# A helical minibinder against a bacterial DUF2255 family protein

The surface covered by the binder is a patchwork of strands, loops and helix edges on a bacterial DUF2255 family protein. It offers exposed aromatic rings, accessible backbone groups and a flanking arginine. The binder is an 81-residue design with four helices.

Target sequence: MSRIRTILALSVIALSMSACSRPFVFFPGGQLAGEVAPPPADWSFTDEISTIQIETNPADPYSVNIWVLELEGALYLHAGANRAAWVEHLEADPRLRIKVDETIYELVSARVTDADEFARFAEKYEEKYGGRPRNENIAEIYLLRLTNR

Starting binder sequence: MAEKRLRELFQELMRDVFSGKNPKEARKKFLKKAEPYLKGADKEIKKLSEEAKEEAKKYGGDPEIVEFYEDLILKEIKKLQ

Folding the sequences together gives this model.
């Protein structure tokens, strides 16, 4: 058992090294590991956190790294105009889990369609990340507000 | 030569950002190290960004972060003209 796992791990490392450069950290995960806790009353501590993990598609869990933004008591996820797999998952089932540091929170998503809400998101996004979202056309973008279940 | 080094630095930037390091500090570190290689590198940056977006889509990552940094770096290259 351990030799098989070692060979697979060495094969992945060797392939990465032999590809001229190491691959990007875009590997999706499955079910997130960690202790589940109730959502806090105040998400402002996430102002100091950029990348979190989210888990969508509960029947066959799928997880990715993504930037988070707190705005007016809620968390937001943003895919720009990219219809990513996690966006499609949330359209089918809006429930998700997020992992912030070592803690998992169970939340629900809703797509933002209000241009004024996007404008406030974009202003704080620029403040936090140092630039505005590439696409500001509310009809083309996927901005998701996360709330308690 | 310059393209190889720029690829290495761009990949370091992506690893830093996706591992949760402060995005502004990661950006500053990248621009400081990459500055000798950025003049005239707009085509190479677009190529690196397209490759990263394709990997993000393939593995379920978020291509929006890649697009964000592509725009930022291209603006910096324009300043060096």
């Amino acid at each position: 058992m351990s030799r098989i796992r070692t060979i697979l791990a060495l094969s992945v490392i060797a392939l990465s090294m032999s590809a001229c450069s190491r691959p990007f950290v875009f590997f999706p995960g499955g079910q997130l590991a960690g202790e589940v806790a109730p959502p806090p009353a105040d998400w402002s501590f996430t102002d100091e956190i950029s990348t979190i993990q989210i888990e969508t598609n509960p029947a066959d869990p799928y997880s990715v790294n993504i930037w988070v933004l707190e705005l007016e008591g809620a968390l937001y996820l943003h895919a720009g105009a990219n219809r990513a797999a996690w966006v499609e998952h949330l359209e089918a089932d809006p429930r998700l889990r997020i992992k912030v540091d070592e803690t998992i929170y169970e939340l629900v998503s809703a797509r933002v369609t209000d241009a004024d809400e996007f404008a406030r998101f974009a202003e704080k996004y620029e403040e936090k990340y140092g630039g505005r979202p590439r696409n500001e056309n509310i009809a083309e973008i996927y901005l998701l507000r996360l709330t308690n279940r | 030569m310059a393209e190889k080094r720029l690829r290495e630095l761009f990949q370091e930037l992506m690893r830093d950002v996706f591992s949760g390091k402060n995005p502004k500090e990661a950006r500053k570190k990248f621009l400081k190290k990459a500055e000798p290689y950025l003049k005239g590198a707009d085509k190479e940056i677009k190529k690196l960004s397209e490759e990263a977006k394709e990997e993000a889509k393939k593995y379920g990552g978020d291509p929006e972060i890649v697009e964000f940094y592509e725009d930022l770096i291209l603006k910096e290259i324009k300043k060096l003209q």

All structures here are computed, and each mutation's effect is deduced from how a model rates the predicted interface, not from experiment. Every mutant is built on the current lead, the best design up to that point, and compared with it.

## Y69Q

Y69Q, in binder helix 4, is probably deleterious in the prediction. The tyrosine rests against W67 on a target strand, whereas glutamine only grazes it. A polar amide may be a poorer partner for the broad indole ring. The starting design remains the current lead.

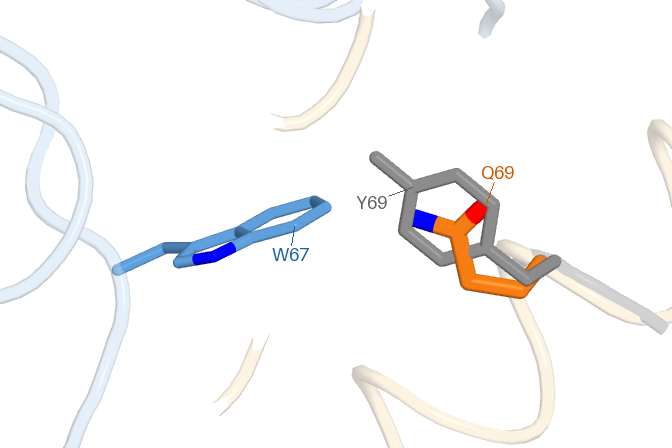
Y69Q beside target W67, with the old side chain in gray, the new one in orange and target residues in blue. Here and below, any dashes link polar atoms that lie close in one sampled model; only those that persist from model to model count as bonds in the text.

## V17M

With V17M, predicted binding is weaker. In binder helix 1, V17 lies against target W67 and hydrogen-bonds through its backbone to target T51. The mutant cannot be placed reliably, so its contacts are unknown, but a long methionine may not fit where compact valine does. Valine stays.

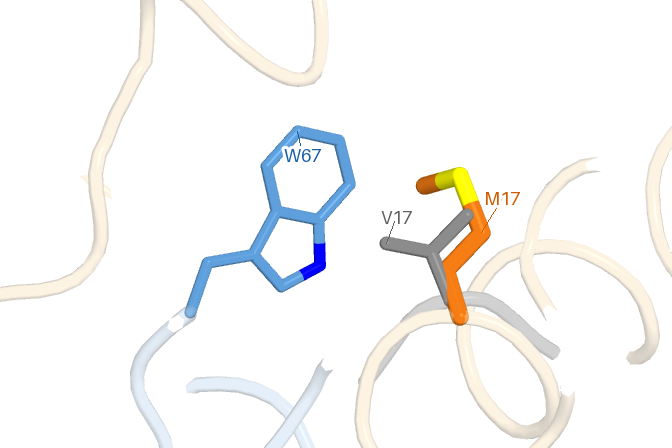
V17M near target W67.

## E67D and F68E

Together, E67D and F68E give a large predicted loss. In helix 4, binder E67 forms a salt bridge with target R134, and binder F68 nestles among target W67, Y125, Y129 and G131. The mutant's placement is uncertain. A carboxylate in that aromatic pocket is likely to be costly, although the mutations' effects cannot be separated. Neither is kept.

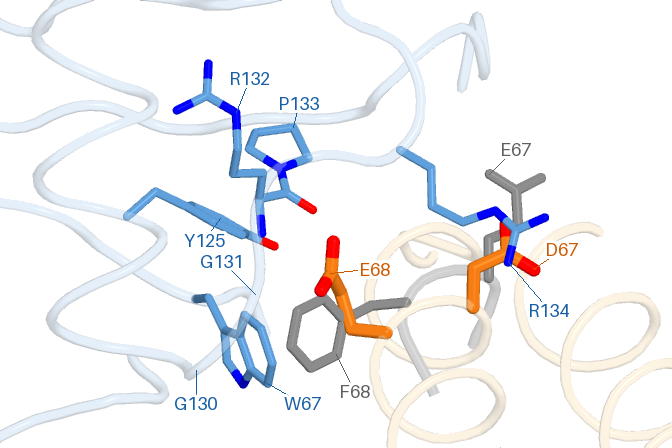
F68E and E67D with target W67, Y125 and the G130 to R134 loop.

## M14L and Y69M

The pairing of M14L and Y69M is strongly favored by the calculation. In helix 1, leucine brushes target V25 and F26 just as methionine does, while in helix 4, M69 takes over the tyrosine's contact with target W67.

The clearer changes lie elsewhere. Binder G60 gains a backbone hydrogen bond with target A85, and binder D62 settles against target A79 and A84. Binder V66 leaves target F26, and binder E70 and D71 give up their salt bridges to target R134. The new side chains may let the binder's loop seat better, though neither can be credited alone. This mutant becomes the current lead.

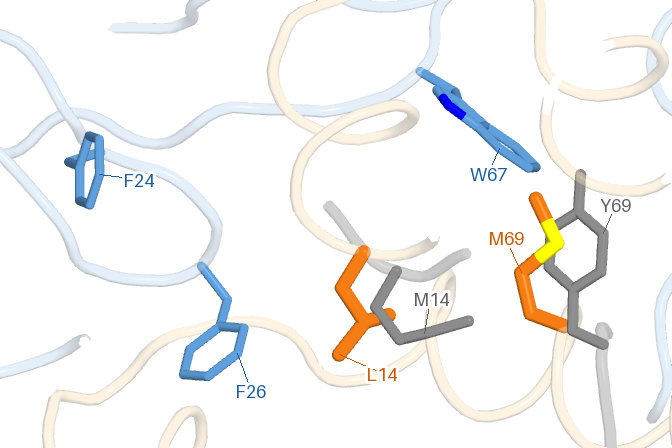
M14L and Y69M with target F24, F26 and W67.

## F68W

F68W makes a much poorer predicted binder. Tryptophan still meets target W67 but loses the phenylalanine's contacts with target Y125, Y129 and G131, suggesting that the larger ring does not fit the pocket. Binder G60 and D62 also lose their newly gained contacts, and the return of the salt bridges from binder E70 and D71 does not compensate. Phenylalanine is retained.

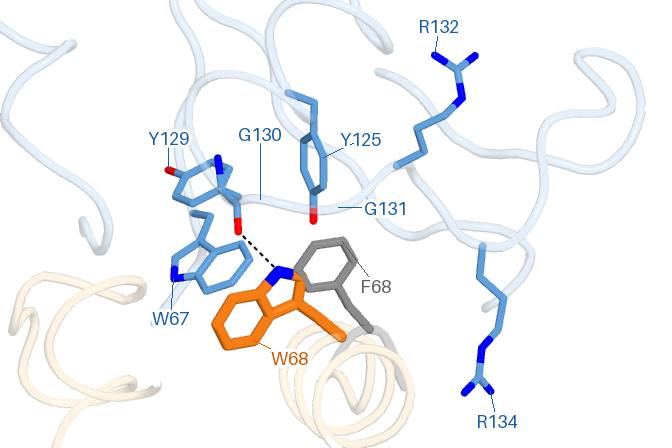
F68W among target W67, Y125, Y129, G131 and R134.

## K24A and E67D

The combination of K24A and E67D is predicted to be deleterious. In helix 2, binder K24 lies along target Y129 and hydrogen-bonds to the backbone of target E127; alanine does neither. Binder D67 keeps the salt bridge to target R134 but lacks the glutamate's hydrogen bond to target N82. Binder R27 and D62 lose contacts too. Reduced reach at either mutated position could be responsible, and the current lead stands.

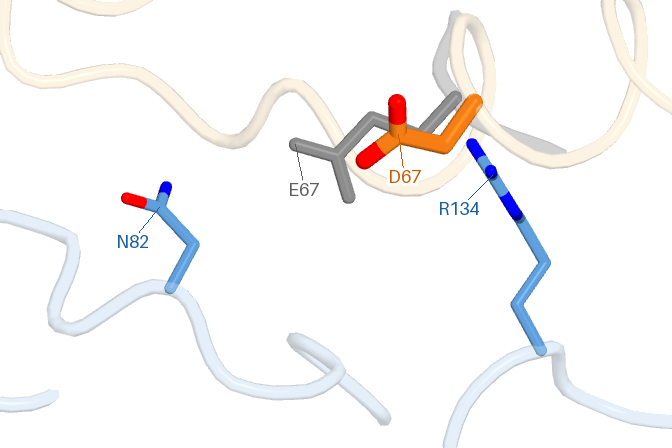
E67D with target N82 and R134.

## L14A

The calculation disfavors L14A. Binder L14 touches target V25 and F26 only lightly, yet with alanine that contact disappears and the binder shifts. Binder E55 and A56 part from target F26, and binder G60 loses its hydrogen bond to target Y62. Bulk at position 14 seems to help position the neighboring interface, and leucine stays.

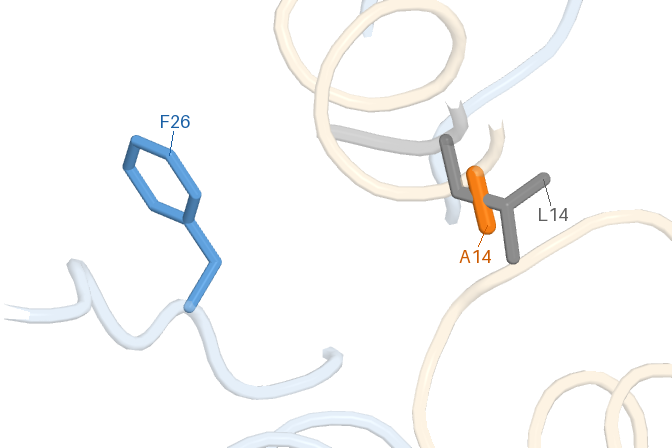
L14A beside target F26.

## A56Y and D62W

Introducing A56Y and D62W is predicted to be neutral. In helix 3, tyrosine preserves the alanine's contact with target F26. In the binder's loop, D62 touches target A79 and A84 and hydrogen-bonds to target W86, whereas tryptophan lies against target N65 and I66 and bonds to the N65 backbone. Binder E70 and D71 regain salt bridges to target R134. Gains and losses may cancel, and neither mutation is adopted.

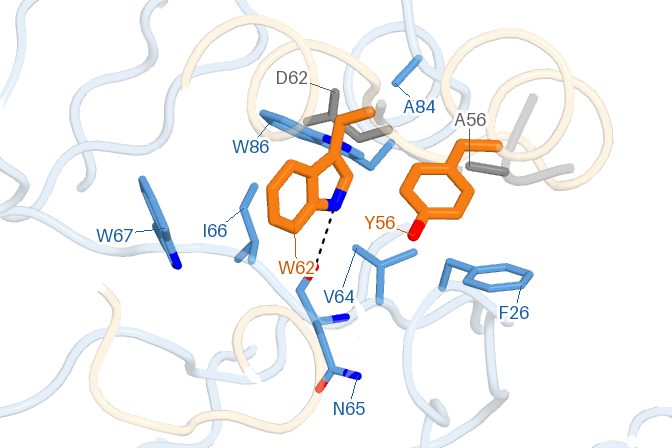
D62W and A56Y with target F26, N65, I66, A84 and W86.

## K47Q

K47Q leaves predicted binding essentially unchanged. Neither lysine nor glutamine at this helix 3 position makes a lasting contact with the target, which fits the indifference to losing the charge. The current lead keeps its lysine.

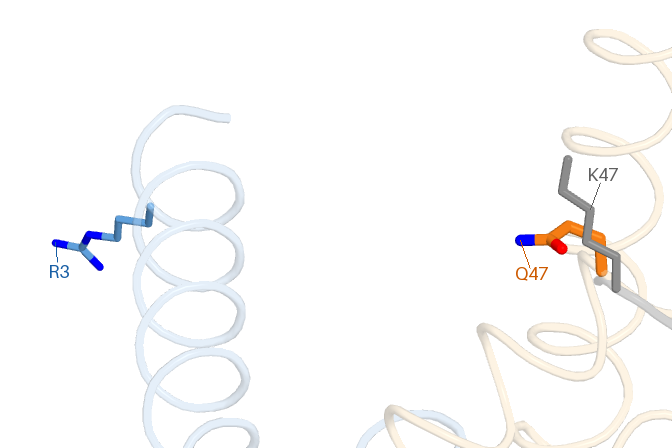
K47Q with target R3.

## G61F and E67D

Predicted binding is far weaker with G61F and E67D. Binder G61, in the loop between helices 3 and 4, hydrogen-bonds through its backbone to target Y62. Phenylalanine instead presses against target F26, F27, P28, V64 and N65, and the binder shifts. Binder G60 loses its bonds to target Y62 and A85, while binder D67 again holds target R134 but not N82.

New contacts with target F24 do not make up the difference. The ring may be too bulky for the loop's seat, but the aspartate could also contribute. Both mutations are dropped.

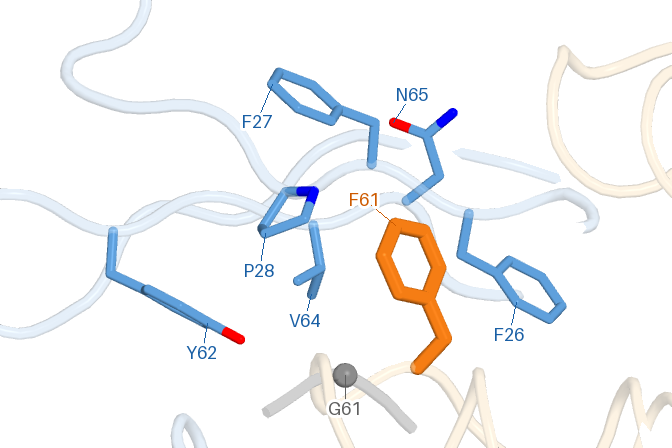
G61F with target F26, F27, P28, Y62, V64 and N65.

## G61T

G61T is predicted to be beneficial. Threonine keeps the glycine's backbone bond to target Y62, adds a hydrogen bond to the backbone of target F26, and fits against target F26, P28 and V64. A small side chain with both a hydroxyl and a methyl group appears to suit this partly polar, partly nonpolar niche. The mutant is the new current lead.

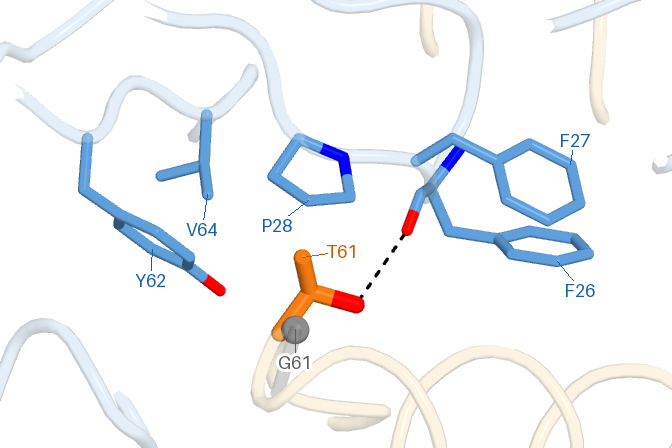
G61T with target F26, F27, P28, Y62 and V64.

## A52G

A large predicted loss follows A52G. The methyl group of binder A52, in helix 3, touches target F26. Glycine offers no such contact, and binder A56 loses its hold on the same ring, although binder M69 sits closer to target W67. The cost may reflect both a gap in the packing and glycine's tendency to loosen helices. Alanine stays.

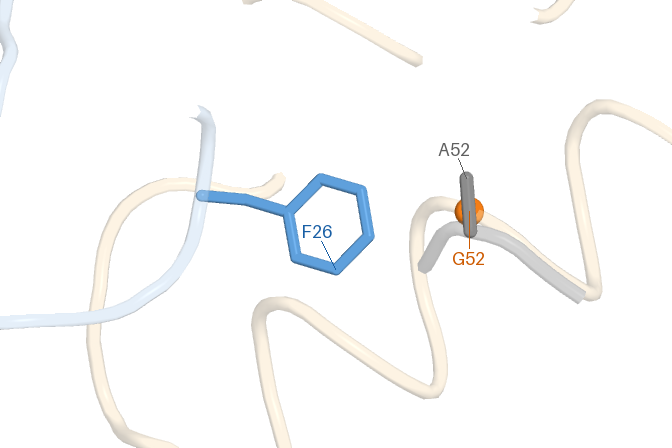
A52G beside target F26.

## Q11E and R27F

Q11E with R27F is neither favored nor disfavored by the calculation. In helix 1, glutamate reaches target I4, where glutamine has no persistent partner. In helix 2, phenylalanine abandons the arginine's light contact with target Y129 and G130. Binder E64 gains a hydrogen bond to target H78, and binder E67 trades its salt bridge with target R134 for a backbone hydrogen bond. These exchanges may balance, and the current lead is unchanged.

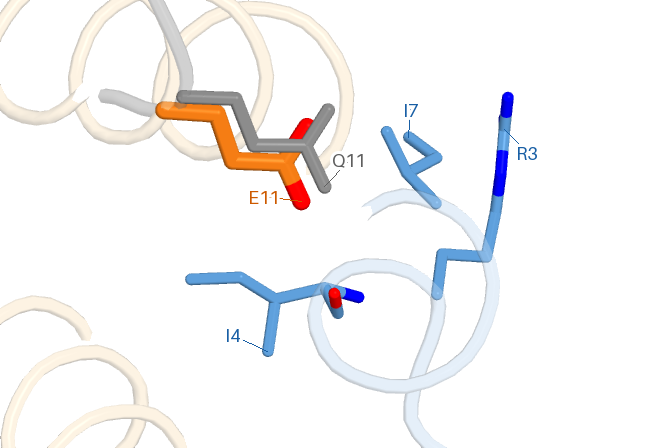
Q11E with target R3, I4 and I7.

## A56Q

A56Q yields a better predicted binder. Glutamine, like alanine, lies against target F26, and binder L14 now engages that ring more firmly. Meanwhile, binder T61 loses contact with target V64, and binder E67 loses its bond to target N82. The longer side chain may help enclose F26, but the contacts do not fully explain the gain. A56Q joins the current lead.

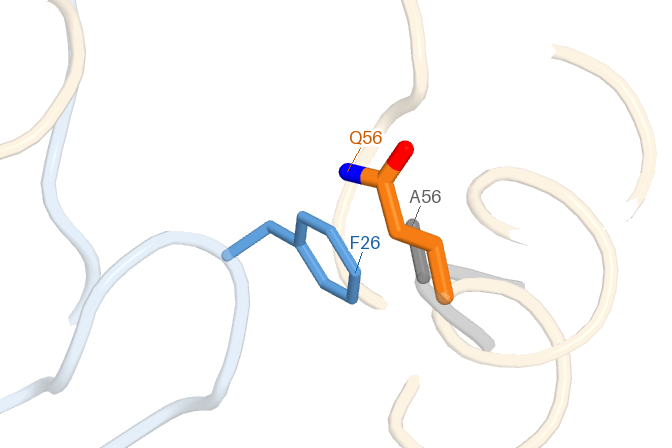
A56Q beside target F26.

## F18A

For F18A, the result is a predicted loss. Alanine in helix 1 still touches target V25 and F26, as phenylalanine does, and binder E67 recovers its bond to target N82. The contacts alone do not account for the loss, though a methyl group presumably buries less of this nonpolar patch than a ring. Phenylalanine is kept.

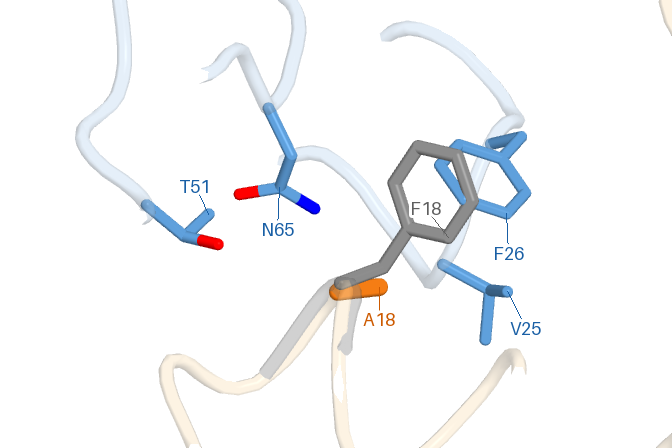
F18A with target V25, F26, T51 and N65.

## M69F

M69F is neutral in the prediction. Phenylalanine makes fuller contact with target W67 than methionine, which only skims it in the current lead. Binder E64 gains a bond to target H78, but binder D62 leaves target A84 and binder K53 approaches the like-charged target R134. Closer packing brings no net predicted benefit, and methionine stays.

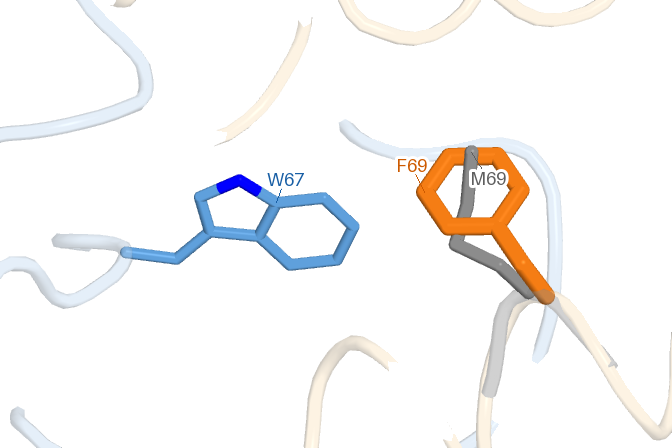
M69F beside target W67.

## The final design

The best design carries M14L, A56Q, G61T and Y69M. It is a far better predicted binder than the starting design, and its interface is modelled with confidence.

Final binder sequence: MAEKRLRELFQELLRDVFSGKNPKEARKKFLKKAEPYLKGADKEIKKLSEEAKEEQKKYGTDPEIVEFMEDLILKEIKKLQ

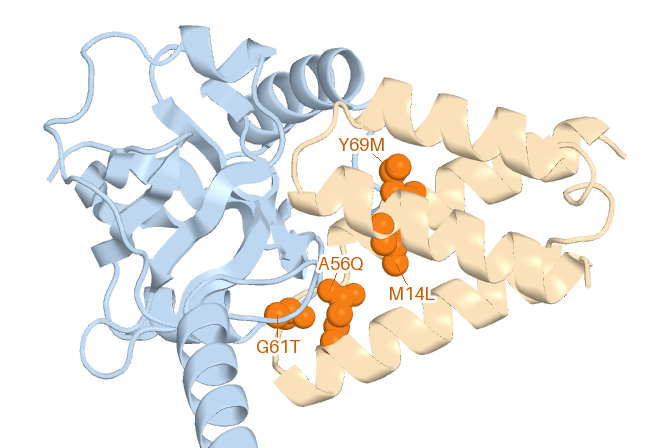
The final complex, with the target in pale blue, the binder in pale orange and side chains that differ from the start as orange spheres.

## What this target wants from a binder

The predictions favor close packing around two aromatic sites. Target F26 is surrounded by binder L14, F18, A52, E55 and Q56. Nonpolar bulk is preferred at positions 14 and 18, alanine over glycine at 52, and glutamine over alanine at 56. Target W67 is covered by binder V17, P23, I65 and F68, the last also reaching target Y125 and Y129. Here the calculation prefers compact valine at 17 and phenylalanine at 68. Binder position 69 accepts methionine or phenylalanine, while glutamine is probably a poorer choice.

Between these sites, the predictions favor a binder loop anchored by hydrogen bonds: G60 to target Y62 and A85, and a small, hydroxyl-bearing T61 to target Y62 and F26. At the rim, binder K24 reaches the backbone of target E127 and binder E67 pairs with target R134. Keeping both is prudent, although neither is tested alone.

The changes to avoid, by these predictions, are trimming the side chains at binder positions 14, 18 and 52, and enlarging those at 17 and 68. A charge at 68 and a large ring at 61 are also suspect, though each appears only alongside E67D. Extra salt bridges to target R134 do not reliably bring stronger predicted binding, and the fit of the aromatic sites and the loop appears to matter more.